# Reading an antibody interface with ribosomal protein bS6

The target is bS6, a protein of the small subunit of the bacterial ribosome. The binding site lies mostly across its β-strands, where nonpolar residues such as Met7, Trp44 and Leu90 mix with charged ones such as Glu5, Arg47 and Arg88, and extends to a loop carrying Tyr51.

Target sequence: MRKYEMMVIIDPELKEEEIKNNIEKLKGIINKNEKGKIESIDEWGKRELAYEIKRKREGYYVIYYFESEPEILEDLKKELRLNKSFLRGLIVRR

The binder is an antibody Fv, numbered sequentially along each chain.

Starting design: VH: QITLKESGPTLVKPTQTLTLTCTVSGFSFKGSIIHWIRQPPGKALEWLGVIITKENFAYNAAFMSRLTITKDNSKNQVVLTMNNMDPVDTATYYCARYDYVVNALWYWGQGTLVTVSS VL: DIQMTQSPSSLSASVGDRVTITCKASQDIDDNLAWYQQKPGKAPKLLIYDASNRLTGVPDRFSGSGYGTDFTFTISSLQPEDIATYFCQQLEDYPFTFGQGTKLEIK

Computed backbone of the complex, before any changes:
């Protein structure tokens, strides 16, 4: 397994429960089939965006530090692309 | 207005330790992600490392044995320490602020030239 | 480490010319690439992010394209103030490596 850093920006206008559900959804993908493991999750919370994204001026920032097999990354990228609750998602190999 | 400024010695003798400070102003420092980059005269840019939080950082393996990057939230400063300097380490050193929305180094300090010679 | 190979190393062109610079990554970086302009004695300045998006305030004569390993930076009509060194940076893997740069001069 390799180490990764993932930053996501979640729609800040969602209810707190919906934000938490989206955080847990990404955790579930990382842990899928025991091919990944969360090291830590750092919730930065609401912050002003440097640019508007989808007409939002703020975002809810979450950073995941995790290990996984490479195939997990495709599942994460697909979720980040298709789920409109995520304004931005970036994955960096550490 | 966001600004970054590198400060420290401009002349260092071989084997000495370089300490450079990046002071960040005009933006929340606590959430700032700071990269260090250097550029030898007339040569390509070299990425040295990043500090995200006091606990989360990454270094270029080529410099890892002698490089430390730390973050002081009370002073709005990021500190680069590089041990055992050599004349080949002569370069302009930059700090830059990374932004996730653009996934790039958006704000750069003006840089400070560090000369390593006897 | 991901190597970024930039071409050409230097380029001389006339005002009004179309200028094209390329970067090749040694492995797939999706669109995690930035383009910078560096004028003599100055810090680099971000122009293009995510391979193809102009930063606010960057003239529309600057553009970028590409995905995967092959990337192109274009100045559609060269202006005198565009004299600089241009370089790319990948932001897929640490270390976030740079291309060696392209020095652009006006004939």
């Amino acid at each position: 397994m390799r180490k990764y850093e993932m930053m996501v920006i979640i729609d800040p206008e969602l209810k707190e429960e919906e934000i938490k559900n989206n955080i847990e959804k990404l955790k579930g993908i990382i842990n899928k089939n025991e091919k990944g493991k969360i090291e830590s999750i750092d919730e930065w919370g609401k912050r002003e965006l440097a640019y508007e994204i989808k007409r939002k001026r703020e975002g809810y920032y979450v950073i995941y530090y995790f290990e996984s097999e490479p195939e997990i990354l495709e599942d994460l990228k697909k979720e980040l692309r298709l789920n409109k609750s995520f304004l931005r998602g970036l994955i960096v190999r550490r | 207005q966001i600004t970054l400024k590198e400060s420290g010695p401009t002349l260092v003798k071989p084997t000495q330790t370089l300490t450079l400070t990046c002071t960040v102003s005009g933006f929340s420092f606590k959430g700032s992600i700071i990269h260090w980059i250097r550029q030898p005269p007339g040569k390509a840019l070299e990425w040295l490392g990043v500090i995200i939080t006091k606990e989360n950082f990454a270094y270029n393996a080529a410099f890892m044995s002698r490089l430390t990057i730390t973050k002081d939230n009370s002073k709005n400063q990021v500190v680069l320490t590089m041990n055992n300097m050599d004349p080949v380490d002569t370069a302009t050193y930059y700090c830059a602020r990374y932004d996730y929305v653009v996934n790039a180094l958006w704000y750069w300090g003006q840089g400070t030239l560090v000369t390593v010679s006897s | 480490d991901i190597q970024m190979t930039q071409s050409p190393s230097s380029l001389s062109a006339s005002v009004g010319d179309r200028v094209t610079i390329t970067c090749k990554a040694s492995q797939d970086i999706d669109d995690n690439l930035a383009w910078y302009q560096q004028k003599p004695g100055k810090a680099p300045k971000l122009l293009i992010y995510d391979a193809s998006n102009r930063l606010t305030g960057v003239p529309d004569r600057f553009s970028g394209s590409g995905y995967g390993t092959d990337f192109t930076f274009t100045i559609s009509s060269l202006q005198p103030e565009d004299i600089a060194t241009y370089f790319c940076q990948q932001l897929e893997d640490y270390p976030f490596t740079f291309g060696q740069g392209t020095k652009l001069e006006i004939k």

All complexes here are models, and the binding outcomes drawn from them are predictions, not measurements.

## Heavy-chain loops over the sheet

What does heavy-chain G31Y/Y100I do to the starting design? The mutant is predicted to bind better and becomes the current lead. In CDR-H1, Gly31 only grazes target Trp44 and Arg47, whereas tyrosine rests against both. In CDR-H3, Ile100 gives up tyrosine's hydrogen bond to target Glu5 and its contact with Leu90, but reaches Ile9 while keeping Met7, Tyr61 and a backbone hydrogen bond to Arg88. Heavy-chain Ile33 also gains target Met7. Added aromatic surface and a compact fit in a nonpolar patch could both contribute.

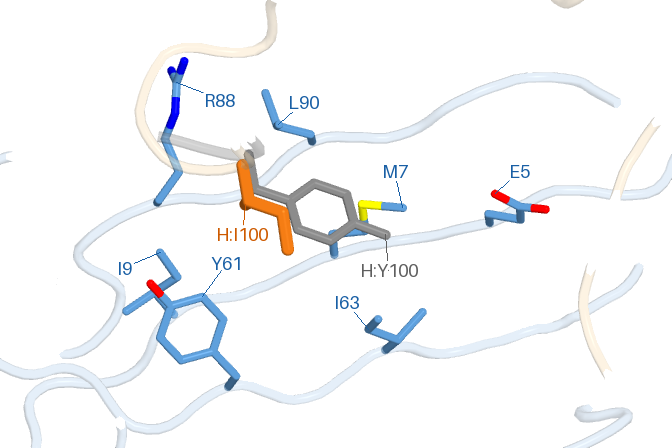
Heavy-chain Y100I, with the old side chain gray, the new one orange, and target residues including Met7, Ile9 and Tyr61 blue. These views use one predicted model apiece and draw its polar contacts as dashes; a bond that most other predictions lack is treated as absent in the text.

## The charged rim

How does heavy-chain F57R fare with light-chain D30S? Predicted affinity is far lower, so the lead stands. In the lead, Phe57 of CDR-H2 makes a backbone hydrogen bond to target Arg94, and Asp30 of CDR-L1 forms a salt bridge with target Lys77. The mutant cannot be placed reliably, leaving its contacts unknown. Losing a charge pair and bringing one arginine near another are both plausible costs.

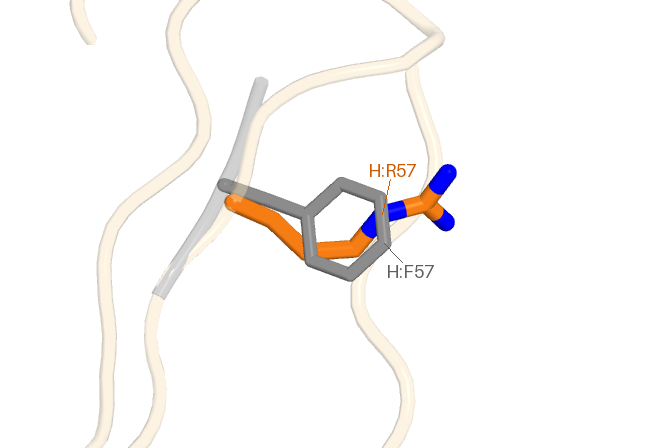
Heavy-chain F57R laid onto the lead's pose, with no target residue close enough to draw.

What follows from heavy-chain S28D? It is predicted to strengthen binding and is carried forward. This CDR-H1 position trades a hydrogen bond with target Arg47 for a salt bridge, suggesting that a carboxylate suits the arginine better than a neutral hydroxyl does. Salt bridges also appear from light-chain Glu92 and Asp93 to target Arg93 and Arg2, respectively.

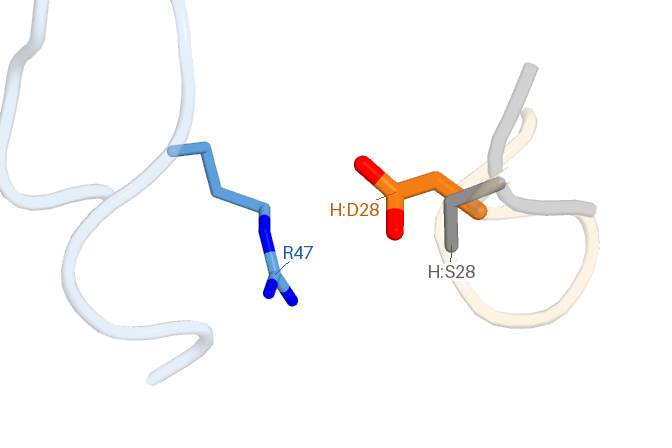
Heavy-chain S28D beside target Arg47.

What if heavy-chain N56S accompanies light-chain Y94L? The modelled interaction gets much weaker, and neither mutation is kept. In the lead, Asn56 of CDR-H2 touches target Tyr65. Tyr94 of CDR-L3 hydrogen-bonds to target Glu5, lies against Val92 and Arg94, and pairs backbones with Arg93. Leucine lacks both the hydroxyl and the ring, which may matter, but the mutant has no dependable pose and the two mutations cannot be separated.

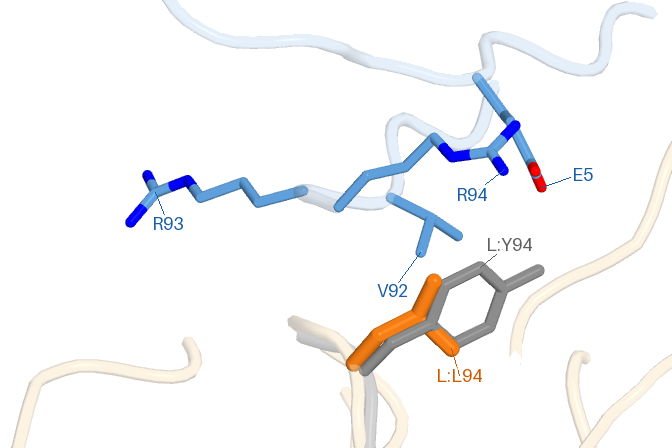
Light-chain Y94L laid onto the lead's pose, with target Glu5, Val92, Arg93 and Arg94.

## The target's Tyr51 loop

Where does heavy-chain F29L/W106D rank? It is predicted to bind more tightly and becomes the current lead. Position 29 in CDR-H1 has no lasting target contact before or after. In CDR-H3, Trp106 leans on target Ala50 and Tyr51, while aspartate touches just Tyr51 and adds a hydrogen bond to it.

The wider interface shifts too. Heavy-chain Thr53 and Tyr98 gain target Trp44 and Met7, respectively, and heavy-chain Asn56 hydrogen-bonds to target Asp42. Heavy-chain Val101 leaves target Leu49, while target Tyr51 loses its contact with light-chain Tyr49 and a backbone hydrogen bond with light-chain Thr56. The new polar bonds may help, though neither mutation can take sole credit.

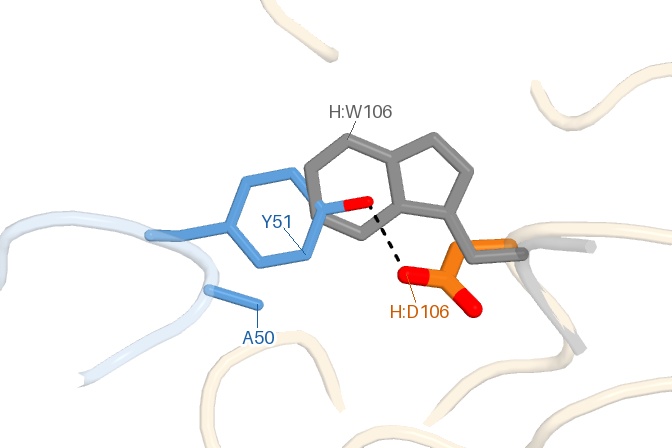
Heavy-chain W106D beside target Ala50 and Tyr51.

## The target's C-terminal strand

What comes of heavy-chain F57W with light-chain D93E? Predicted affinity is about the same, and the lead stays. Trp57 keeps the backbone hydrogen bond to target Arg94, and Glu93 in CDR-L3 keeps the contact and salt bridge with target Arg93. Both mutations conserve the existing chemistry.

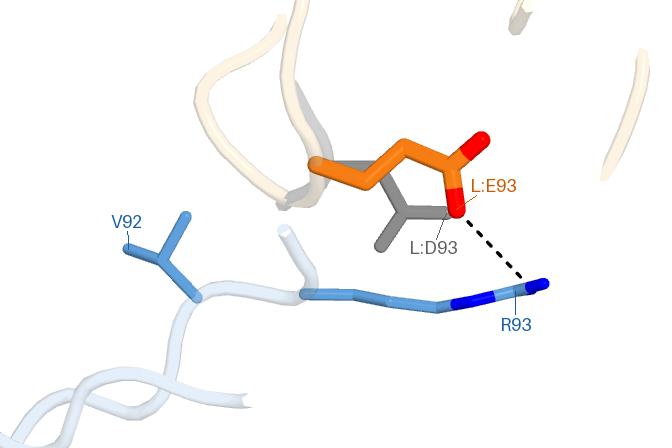
Light-chain D93E near target Val92 and Arg93.

How does light-chain E92V compare? It is predicted to bind about as well as the lead and is not adopted. This CDR-L3 residue holds target Arg93 through a hydrogen bond between backbones, which valine also makes. Light-chain Asp93 gains a salt bridge to target Arg2, without evident benefit.

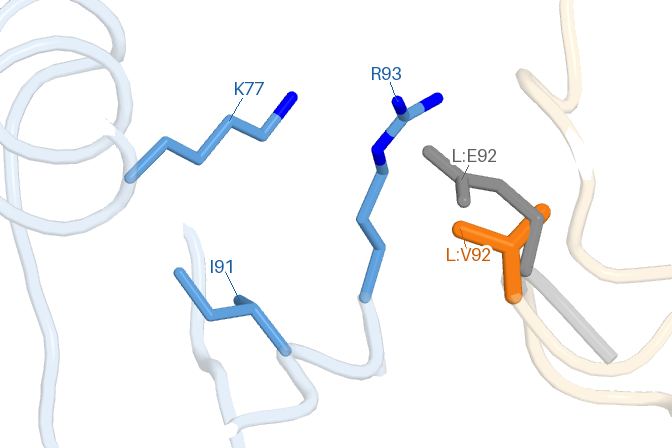
Light-chain E92V with target Lys77, Ile91 and Arg93.

## The sheet face and its borders

What happens with heavy-chain N56I/I100Y? The pair is predicted to weaken binding and is dropped. Ile56 still touches target Tyr65 but cannot hydrogen-bond to Asp42. Tyr100 loses target Ile9 while adding Trp44, Ile63 and Leu90. Meanwhile, heavy-chain Ile33 and Tyr98 lose target Met7, and heavy-chain Thr53 loses target Trp44. The larger ring may reach more surface at its neighbours' expense.

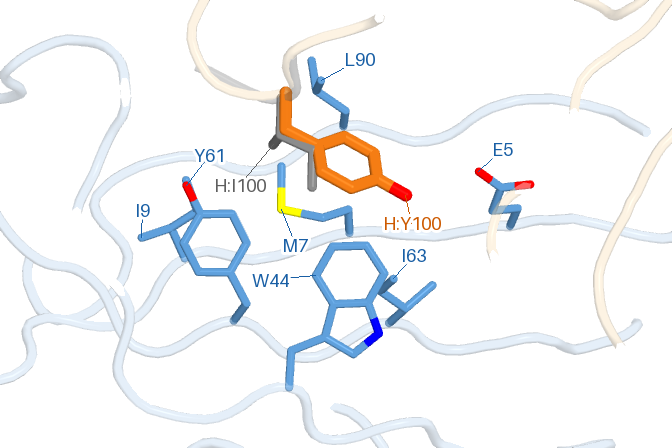
Heavy-chain I100Y among target residues including Met7, Ile9, Trp44 and Tyr61.

And heavy-chain F57Y alone? The modelled interaction is essentially unchanged, so the lead remains. The backbone hydrogen bond to target Arg94 persists and the added hydroxyl finds no target partner. Heavy-chain Thr53 slips off target Trp44 at no apparent cost.

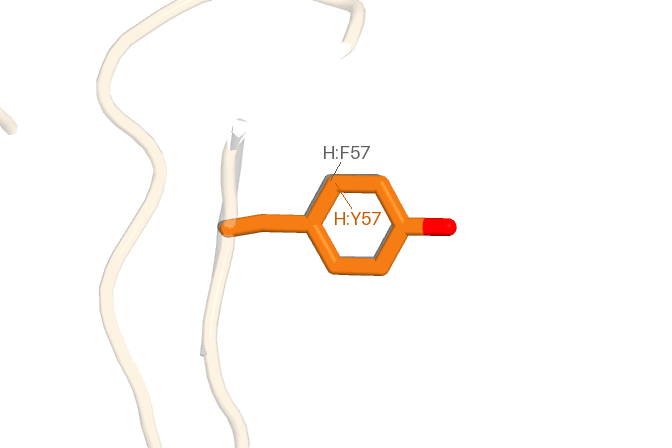
Heavy-chain F57Y, with no target residue near enough to show.

What is the effect of heavy-chain N103S? Predicted binding holds level, and the mutation is set aside. Serine at this CDR-H3 position keeps contact with target Leu90 and adds a hydrogen bond to Arg88. Heavy-chain Tyr98 loses target Met7, perhaps offsetting that gain.

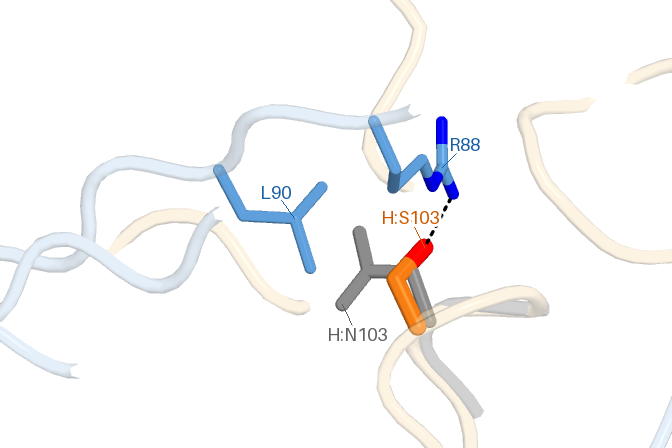
Heavy-chain N103S beside target Arg88 and Leu90.

How about heavy-chain N56W with light-chain D93Q? This mutant is predicted to bind much like the lead, which stays. Trp56 exchanges the hydrogen bond to target Asp42 for contact with Glu39 and Ser40, keeping Tyr65. Gln93 still touches target Arg93 but forms no salt bridge. Heavy-chain Thr53 and Tyr98 lose target Trp44 and Met7. The broad indole may compensate, or the lost contacts may count for little.

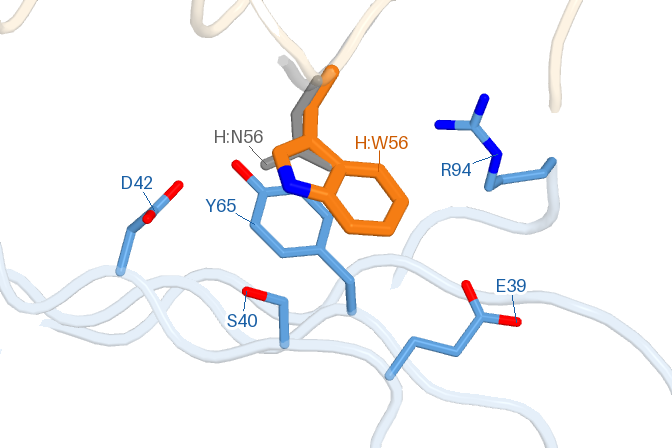
Heavy-chain N56W with target Glu39, Ser40, Asp42, Tyr65 and Arg94.

What does heavy-chain Y98F do alongside light-chain D93A? Predicted affinity hardly moves, and neither is retained. In CDR-H3, position 98 switches from target Met7 to Leu90, which heavy-chain Ile100 now also touches. Ala93 stays against target Arg93 without the salt bridge, and light-chain Gln27 gains a hydrogen bond to that arginine, possibly filling in.

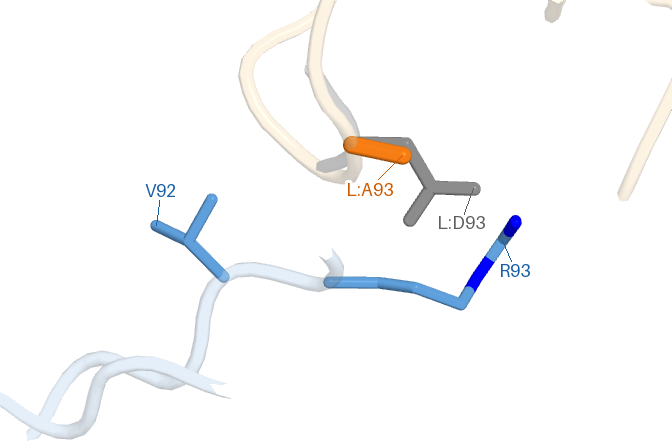
Light-chain D93A beside target Val92 and Arg93.

What if light-chain D93A is paired with heavy-chain F57Y instead? Predicted binding is again similar, leaving the lead in place. Tyr57 keeps the backbone bond to target Arg94, while light-chain Ala93 and Gln27 meet target Arg93 as in the previous mutant. The salt bridge from position 93 appears dispensable.

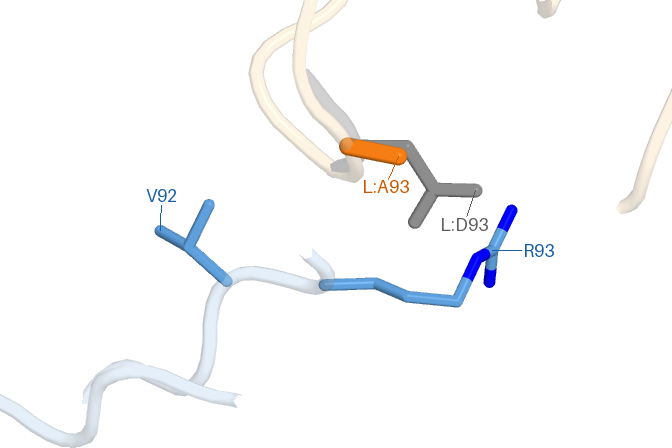
Light-chain D93A in this mutant, with target Val92 and Arg93.

## CDR-H3 beside the target loop

Where does heavy-chain D99I land? The modelled interaction is about as strong as before, and the lead is kept. Isoleucine adds target Ala50 to the existing Tyr51 contact. However, light-chain Asp30 loses its salt bridge to target Lys77, and light-chain Glu92 its backbone bond to target Arg93, so the changes may cancel.

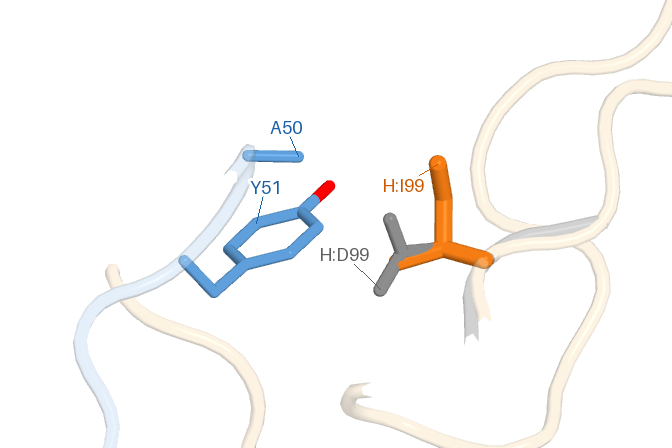
Heavy-chain D99I next to target Ala50 and Tyr51.

What results from heavy-chain Y31M/V101K? The mutant is predicted to bind worse and is not kept. Met31 still touches target Trp44 and Arg47, adding a backbone hydrogen bond to the latter. Lys101 preserves valine's contacts with target Tyr51, Ile53 and Arg88. The contacts alone do not explain the decline. Losing an aromatic ring, or placing a positive charge near nonpolar residues and an arginine, might.

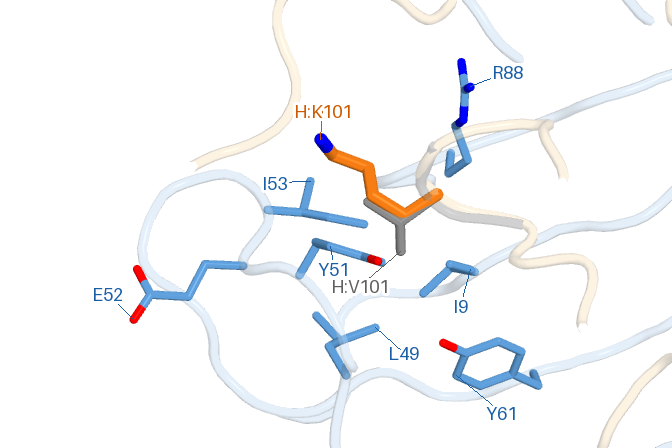
Heavy-chain V101K among target residues including Tyr51, Ile53 and Arg88.

## The whole interface

The best design overall carries heavy-chain S28D/F29L/G31Y/Y100I/W106D with an unchanged light chain, and it is predicted to bind far better than the start.

Final design: VH: QITLKESGPTLVKPTQTLTLTCTVSGFDLKYSIIHWIRQPPGKALEWLGVIITKENFAYNAAFMSRLTITKDNSKNQVVLTMNNMDPVDTATYYCARYDIVVNALDYWGQGTLVTVSS VL: DIQMTQSPSSLSASVGDRVTITCKASQDIDDNLAWYQQKPGKAPKLLIYDASNRLTGVPDRFSGSGYGTDFTFTISSLQPEDIATYFCQQLEDYPFTFGQGTKLEIK

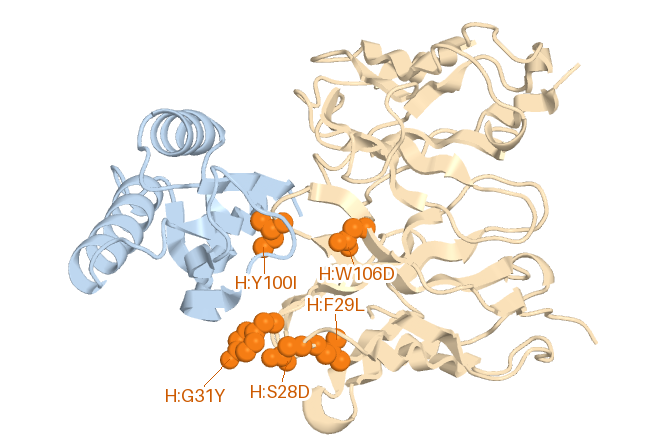
The final complex, with the target pale blue, the binder pale orange and side chains that differ from the start as orange spheres.

The predictions favor a nonpolar centre with polar partners around it. On the heavy chain, that means compact hydrophobic residues at 100, against target Met7, Ile9 and Tyr61, and at 101, against target Tyr51 and Ile53. An aromatic residue at heavy-chain 31 covers target Trp44 and Arg47, while aspartates at heavy-chain 28 and 106 meet target Arg47 and Tyr51. Of these preferences, only Asp28 is tested alone.

Paired mutations also argue for keeping light-chain Tyr94 and Asp30, along with an aromatic residue at heavy-chain 57. Light-chain 92 and 93 and heavy-chain 98, 99 and 103 tolerate the substitutions tried.

The combinations most worth avoiding are heavy-chain F57R with light-chain D30S and heavy-chain N56S with light-chain Y94L, followed by heavy-chain N56I/I100Y and Y31M/V101K. An extra local contact does not by itself raise predicted affinity, so each mutation is best judged across the whole interface.